Scientist: The target is the flagellar basal-body rod protein FlgC from Pseudomonadota.

Target sequence: MFSIFEISGSAMVAQAQRMNVTASNLANADSVAGPDGEAYRARQVIFESRQNGEGSAGVSVREVVEDPAPLRREYRPHHPLADEQGYVTMPNVEPVHEMVNMIAASRSYEANVEVLNTSKQLMLKTLTVGES

Starting minibinder: SSEELVEEIKEIARNIIDRLPPNTEFLEEFAAIGDEEFVSQMKEVHKIQRRAMKALLRLLERLDEDGDEENEEIIERLKEAIEDLED

The two are predicted to dock like this:
Amino acid sequence: MFSIFEISGSAMVAQAQRMNVTASNLANADSVAGPDGEAYRARQVIFESRQNGEGSAGVSVREVVEDPAPLRREYRPHHPLADEQGYVTMPNVEPVHEMVNMIAASRSYEANVEVLNTSKQLMLKTLTVGES
Amino acid sequence: SSEELVEEIKEIARNIIDRLPPNTEFLEEFAAIGDEEFVSQMKEVHKIQRRAMKALLRLLERLDEDGDEENEEIIERLKEAIEDLED
């Protein structure tokens, strides 16, 4: 009984973190950098399985890492941060991929909320029966 | 397109607001049973969701060009939800 709460709870933490990371990536997708400045890099969540004290498995965020993909360059010759060739450096954020990931995380989060609510009802019934 | 992105962000914001973690009363029931790991997990979800809503708020405010009534409604709901999730 307690293991299912921890499994659902760990999944909610993980998917909430995924939503946070994708939202942050999207919020920074248009951050321009000059030739000497560092552009924003997309971040990714790395998941791992976790062991509860009772041997049940859940999921947790192992770490949040920067995406090593190359930064983008865009031709904006009149931009104050453009280099000698007229290019600016842009984040390696792909908005469509981030949106798809955020939607997936939101759906998984919602599913775990429903599992949690069902598990709560089952736990409360078990405790009530045991009291009589 | 920018318009499609805004609509998807609004939908996600609504879903976060409507599916916030269980309230304090629910957590007190679990604390009384001694499931401290679950209580800790739900407190962490509150913190993370608050950050996600702040990021979505910044994104919507940047993309909201003319103070569209629907956009402003979601912005207001996000601000209220962020305040309610203090801690």

The structures and binding outcomes here are all computed, with nothing measured at the bench.

The first trial changes the binder's phenylalanine 30 to isoleucine, glutamine 41 to tyrosine and alanine 55 to methionine. On the target, Phe30 touches Phe5 and Met123, Gln41 hydrogen-bonds to Glu6's backbone, and Ala55 meets Ala23. Tighter or looser?

Colleague: Far looser, by prediction. No reliable pose emerges, so no single swap can be blamed. The starting design remains the baseline, our best so far.

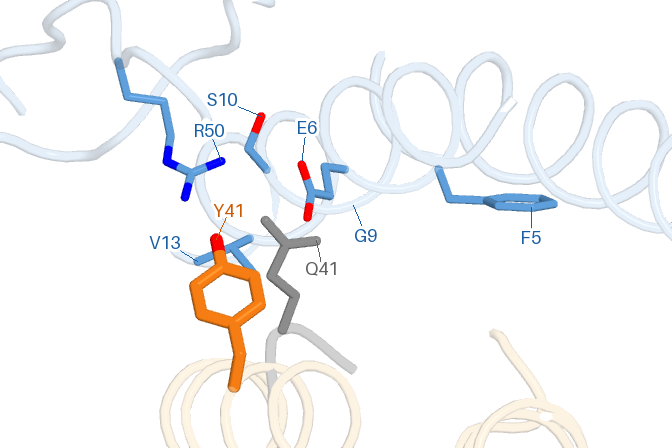
Glutamine 41 to tyrosine, overlaid on the earlier pose near Glu6, Gly9 and Val13, with the old side chain gray, the new orange and target residues blue. Throughout, dashed lines are the polar contacts of just the one model drawn; the text goes by what most predictions agree on, which may be fewer bonds.

Scientist: Isoleucine 12 to valine shortens a first-helix side chain touching the target's Met102 and Ile103. Is it worth pursuing?

Colleague: Yes, it is predicted to bind better and becomes the baseline. Val12 touches Met102 and Ser106, while the binder's Asn15 moves its hydrogen bond from Glu110 to Ser106. The smaller side chain may let the helix settle differently.

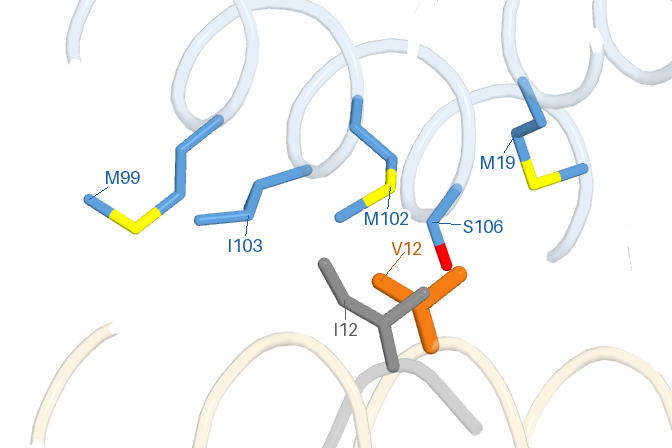
Isoleucine 12 to valine, near target Met102, Ile103 and Ser106.

Scientist: What is expected of arginine 58 to tryptophan, on the second helix? The arginine has no lasting target contact.

Colleague: Likely much weaker binding than the baseline. Trp58 reaches the target's Ala27, but the binder's Asn15 and Arg19 lose their hydrogen bonds to Ser106 and Tyr109. The bulky ring may shift the whole binder.

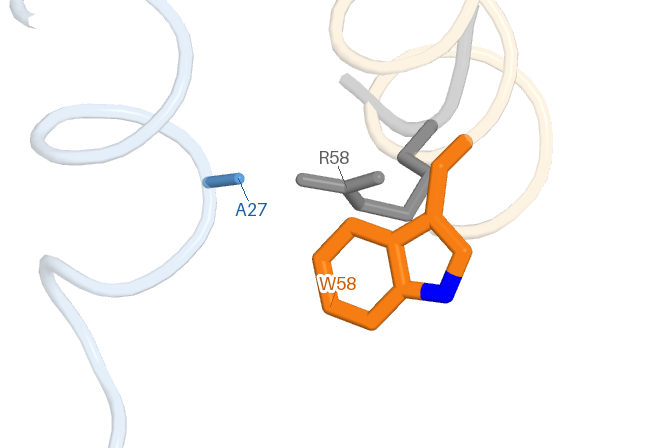
Arginine 58 to tryptophan, beside target Ala27.

Scientist: Take leucine 5 to tyrosine, arginine 51 to lysine and alanine 52 to lysine. Leu5 touches the target's Met99, Arg51 grazes Gln17 and Asn20, and Ala52 makes a backbone hydrogen bond with Asn20. Does this at least match the baseline?

Colleague: No, the prediction falls far short. The binder's placement is too uncertain to show why.

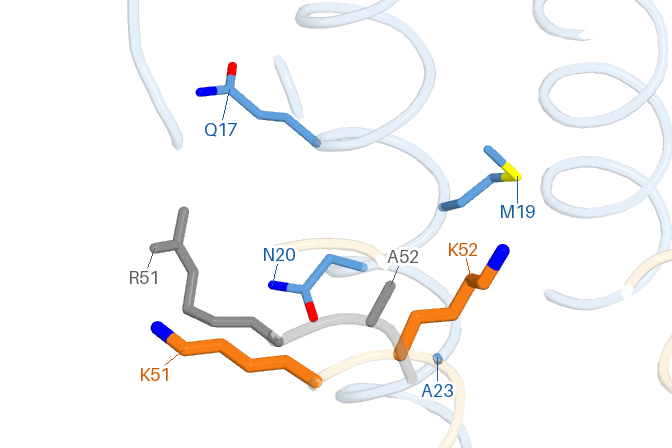
Alanine 52 to lysine and arginine 51 to lysine, near target Gln17 and Asn20.

Scientist: Now phenylalanine 38 to tyrosine, alanine 55 to asparagine and arginine 62 to tryptophan. Phe38 sits against the target's Phe5, Gly9 and Leu116, Ala55 against Ala23, and Arg62 hydrogen-bonds to the backbone of Leu26 and Ala27. What is the net effect?

Colleague: A large predicted loss, without a trustworthy pose. Burying a hydroxyl among nonpolar residues could be costly, but the tyrosine isn't tested alone.

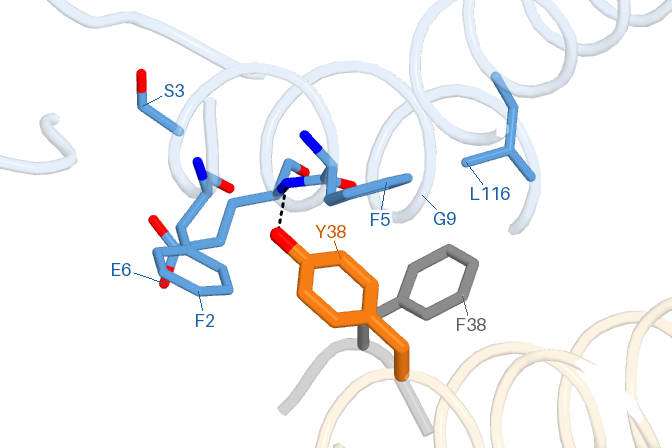
Phenylalanine 38 to tyrosine, near target Phe5, Gly9 and Leu116.

Scientist: Gain, loss or no change from glutamate 11 to leucine, asparagine 15 to arginine and alanine 55 to lysine? Glu11 has no regular partner, Asn15 hydrogen-bonds to the target's Ser106, and Ala55 touches Ala23.

Colleague: A predicted gain, and all three enter the baseline. Arg15 keeps the Ser106 bond and forms a salt bridge with Glu110, despite the positive Arg107 nearby. Lys55 hydrogen-bonds to Asn20 and Ser24, while Leu11 finds no partner. Longer polar side chains plausibly help, though the credit can't be divided.

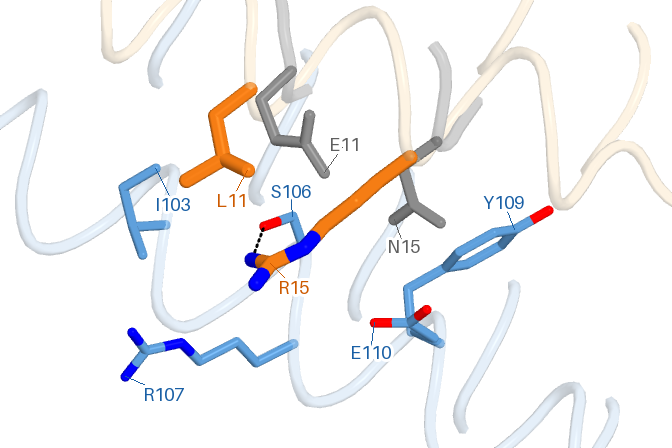
Asparagine 15 to arginine and glutamate 11 to leucine, near target Ser106, Arg107 and Glu110.

Scientist: Try isoleucine 9 to leucine, isoleucine 16 to proline and arginine 51 to phenylalanine. Ile9 now lacks a consistent contact, Ile16 touches the target's Met19, and Arg51 brushes Asn20. Tighter or looser?

Colleague: Much looser in the prediction, with no dependable pose. Proline disrupts helical hydrogen bonding, making it a suspect, though an unproven one.

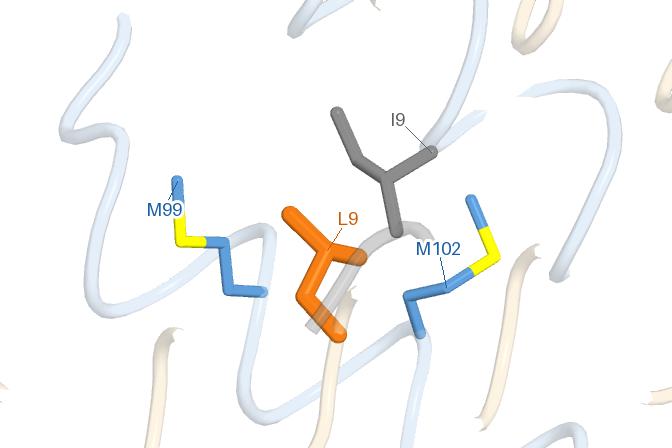
Isoleucine 9 to leucine, near target Met99 and Met102.

Scientist: Aspartate 35 to asparagine neutralizes a loop residue lying against the target's Phe2 and negatively charged Glu6. Is that worth pursuing?

Colleague: Not here, as it is predicted to bind far worse. Asn35 only skims Phe2 and Phe5, the binder's Glu37 now sits near Glu6, and Arg19 loses its bond to Tyr109. The repulsion may simply have moved, though that hardly explains so large a drop.

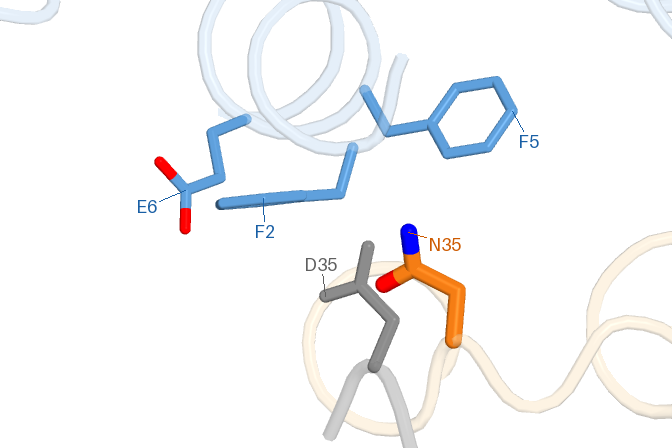
Aspartate 35 to asparagine, near target Phe2, Phe5 and Glu6.

Scientist: How should glutamate 8 to alanine with arginine 51 to asparagine fare? Glu8 rests on the target's Met99 and Ile103, and Arg51 just reaches Asn20.

Colleague: Likely improved, and both join the baseline. Each keeps the same neighbours, while the binder's Arg15 and Ile48 gain backbone-mediated hydrogen bonds with Ile103 and Asn20, respectively. Alanine may suit that greasy patch better than a charge, but neither swap is isolated.

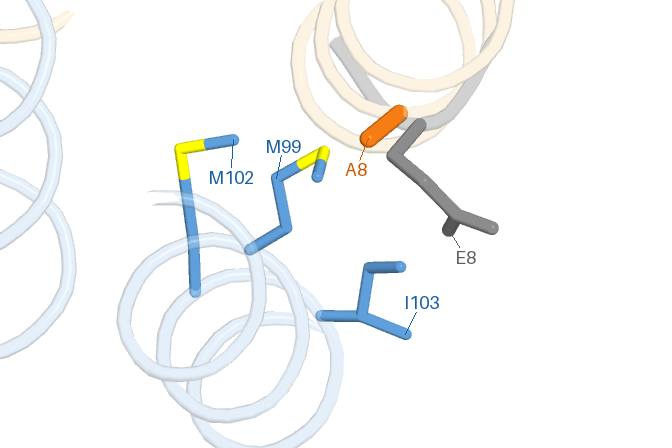
Glutamate 8 to alanine, near target Met99, Met102 and Ile103.

Scientist: Consider glutamate 4 to alanine, lysine 10 to methionine and aspartate 35 to asparagine. Glu4 grazes the target's Met99, Lys10 has no stable contact, and Asp35 now hydrogen-bonds to Ser3 beside Glu6. Does this hold the baseline's level?

Colleague: No, it is predicted to fall short. Asn35 hydrogen-bonds to Glu6, Ala4 brushes Pro95, and Met10 stays unengaged. The binder's Leu5 shifts from Leu26 and Met99 to Ala29 and Pro95, but the contacts give no clear cause.

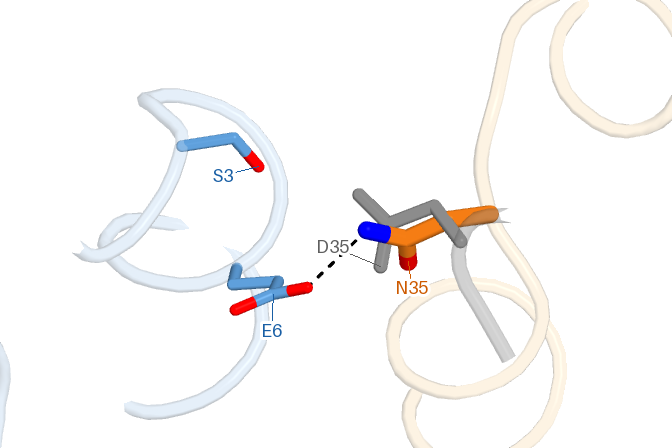
Aspartate 35 to asparagine, near target Ser3 and Glu6.

Scientist: What is the net effect of arginine 15 to methionine with isoleucine 16 to glutamate? Arg15 bonds with the target's Ile103, Ser106 and Glu110, and Ile16 touches Met19.

Colleague: A net loss in predicted binding. Met15 lies against Met102 and Ile103 without those polar bonds, and Glu16 puts a charge against nonpolar Met102. Either could hurt.

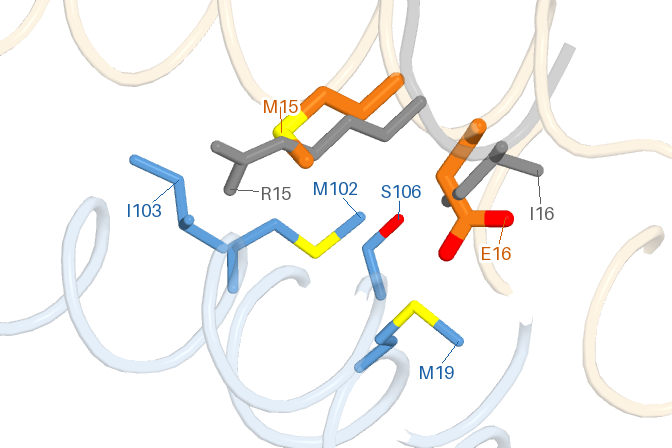
Arginine 15 to methionine and isoleucine 16 to glutamate near target Met19, Met102 and Ser106, with the old binder overlaid on the new pose.

Scientist: Alanine 52 to methionine enlarges a residue touching the target's Asn20. Gain, loss or no change?

Colleague: Essentially no predicted change, so the baseline stands. Met52 reaches Met19, Ala23 and Met102, while the binder's Lys55 stops resting on Ser24. There seems to be room, but little reward for filling it.

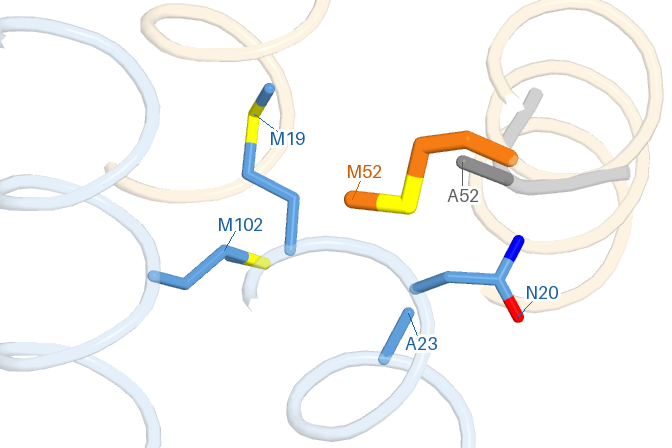
Alanine 52 to methionine, near target Met19, Ala23 and Met102.

Scientist: Next come arginine 19 to glutamine, glutamine 49 to lysine and arginine 62 to lysine. Arg19 bonds to the target's Tyr109 and forms salt bridges with Glu110 and Glu114. Gln49 touches Ala16 and Tyr109, and Arg62 hydrogen-bonds to Ala27's backbone. Tighter or looser?

Colleague: Neither, really, in the prediction, and they aren't kept. Gln19 touches Ser106 and Tyr109, Lys49 makes only glancing contacts, and Lys62 disengages. Those salt bridges appear dispensable in this combination.

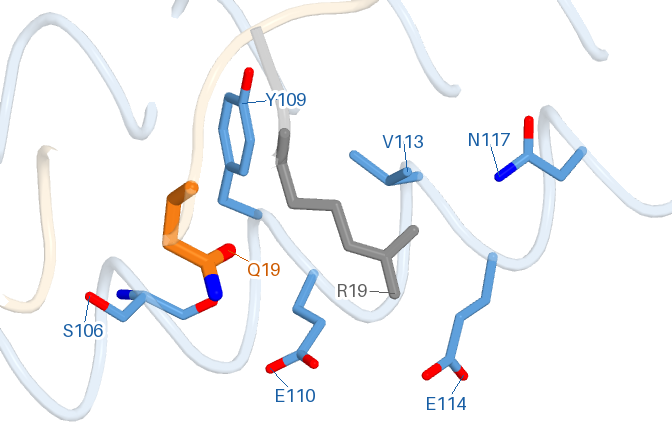
Arginine 19 to glutamine, near target Tyr109, Glu110 and Glu114.

Scientist: Is leucine 11 to glutamate with alanine 52 to methionine worth pursuing? Leu11 now touches the target's Ile103, and Ala52 meets Asn20.

Colleague: Not for binding, which is predicted to stay about level. Met52 reaches the same patch as before. Glu11 adds a salt bridge with Arg107, while the binder's Arg15 loses its bond to Ile103. Position 11 seems to tolerate either residue.

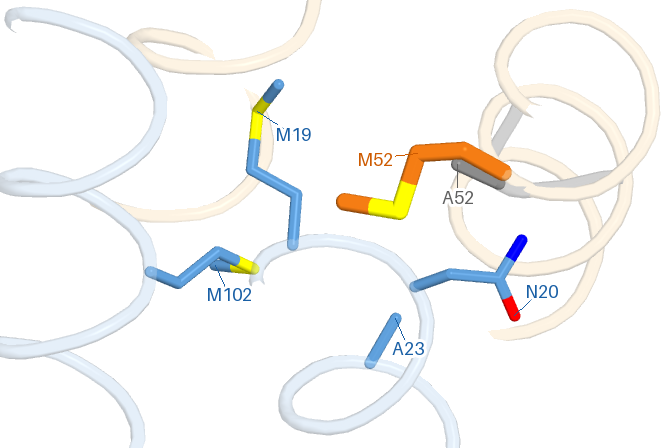
Alanine 52 to methionine, near target Met19, Asn20 and Met102.

Scientist: What do you expect from phenylalanine 30 to glycine, aspartate 35 to asparagine and leucine 59 to isoleucine? Phe30 touches the target's Phe5, Asp35 meets Ser3 and Glu6, and Leu59 covers Leu26 and Ala27.

Colleague: Likely comparable binding, so the baseline stays. Gly30 loses contact, Asn35 keeps the Ser3 hydrogen bond, and Ile59 retains only Ala27. The contacts don't explain why losing the ring is tolerated.

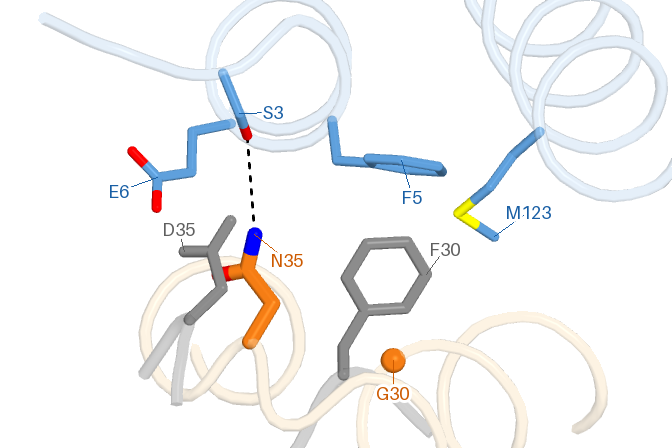
Aspartate 35 to asparagine and phenylalanine 30 to glycine, near target Ser3, Phe5 and Glu6.

Scientist: Take arginine 15 to tyrosine, phenylalanine 26 to tyrosine and isoleucine 33 to alanine. Arg15 bonds with the target's Ile103, Ser106 and Glu110, Phe26 lies on Leu116 and Lys120, and Ile33 touches Met123. Does this clear the baseline's bar?

Colleague: No, it is predicted to miss badly. Tyr15 stays against Ile103 and Ser106 without the polar bonds, Tyr26 only brushes Met12 and Tyr109, and Ala33 loses contact. Losing polar and nonpolar anchors together probably adds up.

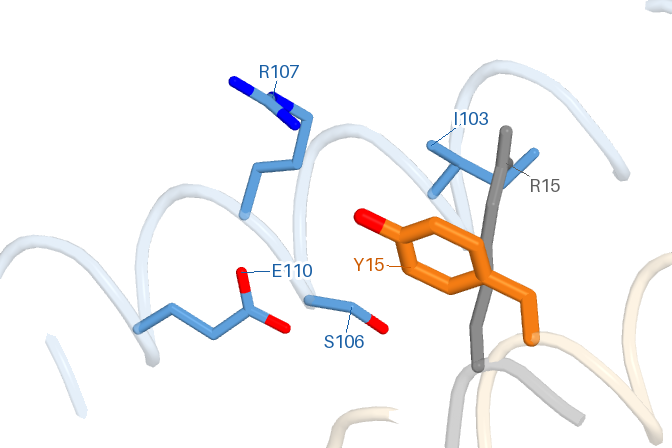
Arginine 15 to tyrosine near target Ser106, Arg107 and Glu110, with the old binder overlaid on the new pose.

Scientist: What is the net effect of asparagine 23 to valine, aspartate 35 to asparagine and leucine 59 to isoleucine? Asn23 has no persistent partner, Asp35 meets the target's Ser3 and Glu6, and Leu59 touches Leu26 and Ala27.

Colleague: A predicted net gain, and all three enter the baseline. Val23 lightly meets Met12 and Tyr109, Asn35 skims Ser3, Phe5 and Glu6, and Ile59 keeps Ala27. The binder's Pro22, Phe26 and Glu29 gain contacts with Val113, Asn117 and Lys120, respectively. Valine may seat that stretch better, but the earlier trial with the other two swaps also removes Phe30, so it isn't a clean control.

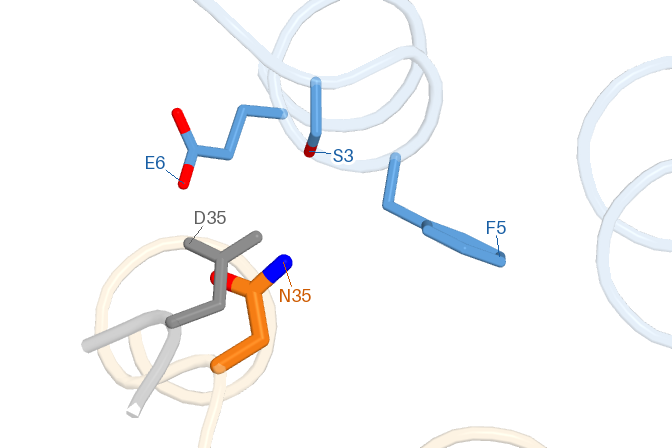
Aspartate 35 to asparagine, near target Ser3, Phe5 and Glu6.

Scientist: Gain, loss or no change from leucine 5 to tyrosine with isoleucine 16 to methionine? Leu5 touches the target's Leu26, Ala29 and Pro95, and Ile16 touches Met19 and Met102.

Colleague: A predicted loss. Tyr5 hydrogen-bonds to Arg72 and Val93's backbone but leaves Leu26, while Met16 keeps the same partners. The binder's Arg19, Gln41 and Lys55 each give up some packing, so the new bonds may come at the expense of overall fit.

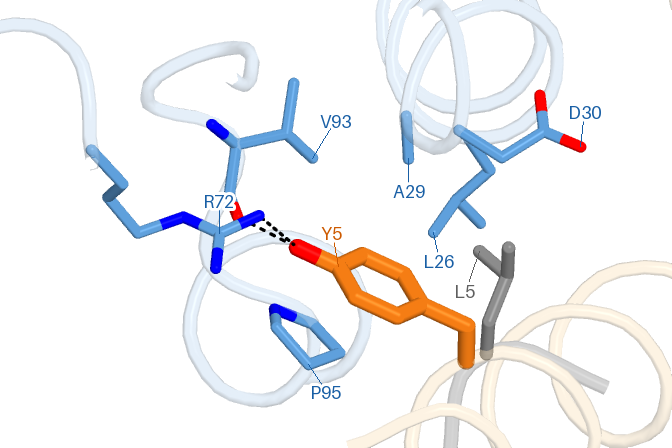
Leucine 5 to tyrosine, near target Leu26, Arg72, Val93 and Pro95.

Scientist: Which design comes out best overall?

Colleague: The baseline carrying Ala8, Leu11, Val12, Arg15, Val23, Asn35, Asn51, Lys55 and Ile59. It is predicted to bind far better than the start, with a confidently modelled interface.

Final sequence: SSEELVEAIKLVARRIIDRLPPVTEFLEEFAAIGNEEFVSQMKEVHKIQRNAMKKLLRILERLDEDGDEENEEIIERLKEAIEDLED

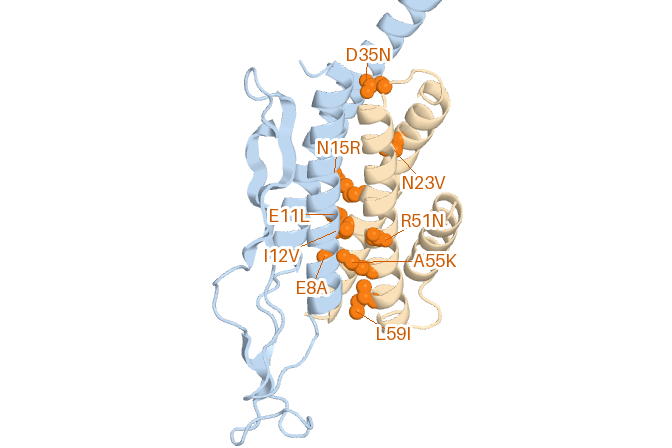
The final complex, with the target pale blue, the binder pale orange and side chains that differ from the start as orange spheres.

Scientist: So what does this target want?

Colleague: The predictions favor two helices with mostly nonpolar contact faces. On the first, compact aliphatic residues at binder positions 5, 8, 12 and 16 cover the target's Met19, Leu26, Pro95, Met99 and Met102, with valine preferred to isoleucine at 12. The binder's Phe26 and Phe38 cover Leu116, and its Val45 meets Met12, Val13 and Tyr109.

Long polar side chains suit the edges: the binder's Arg15 by Ser106, Gln41 at Glu6's backbone, and Lys55 at Asn20 and Ser24. Positions 11 and 52 look tolerant, while Asn35 depends on its context.

The predictions argue against tryptophan at 58 and, less surely because those swaps come in groups, against proline or glutamate at 16, replacing Arg15 with methionine or tyrosine, and tyrosine at 5, 26, 38 or 41.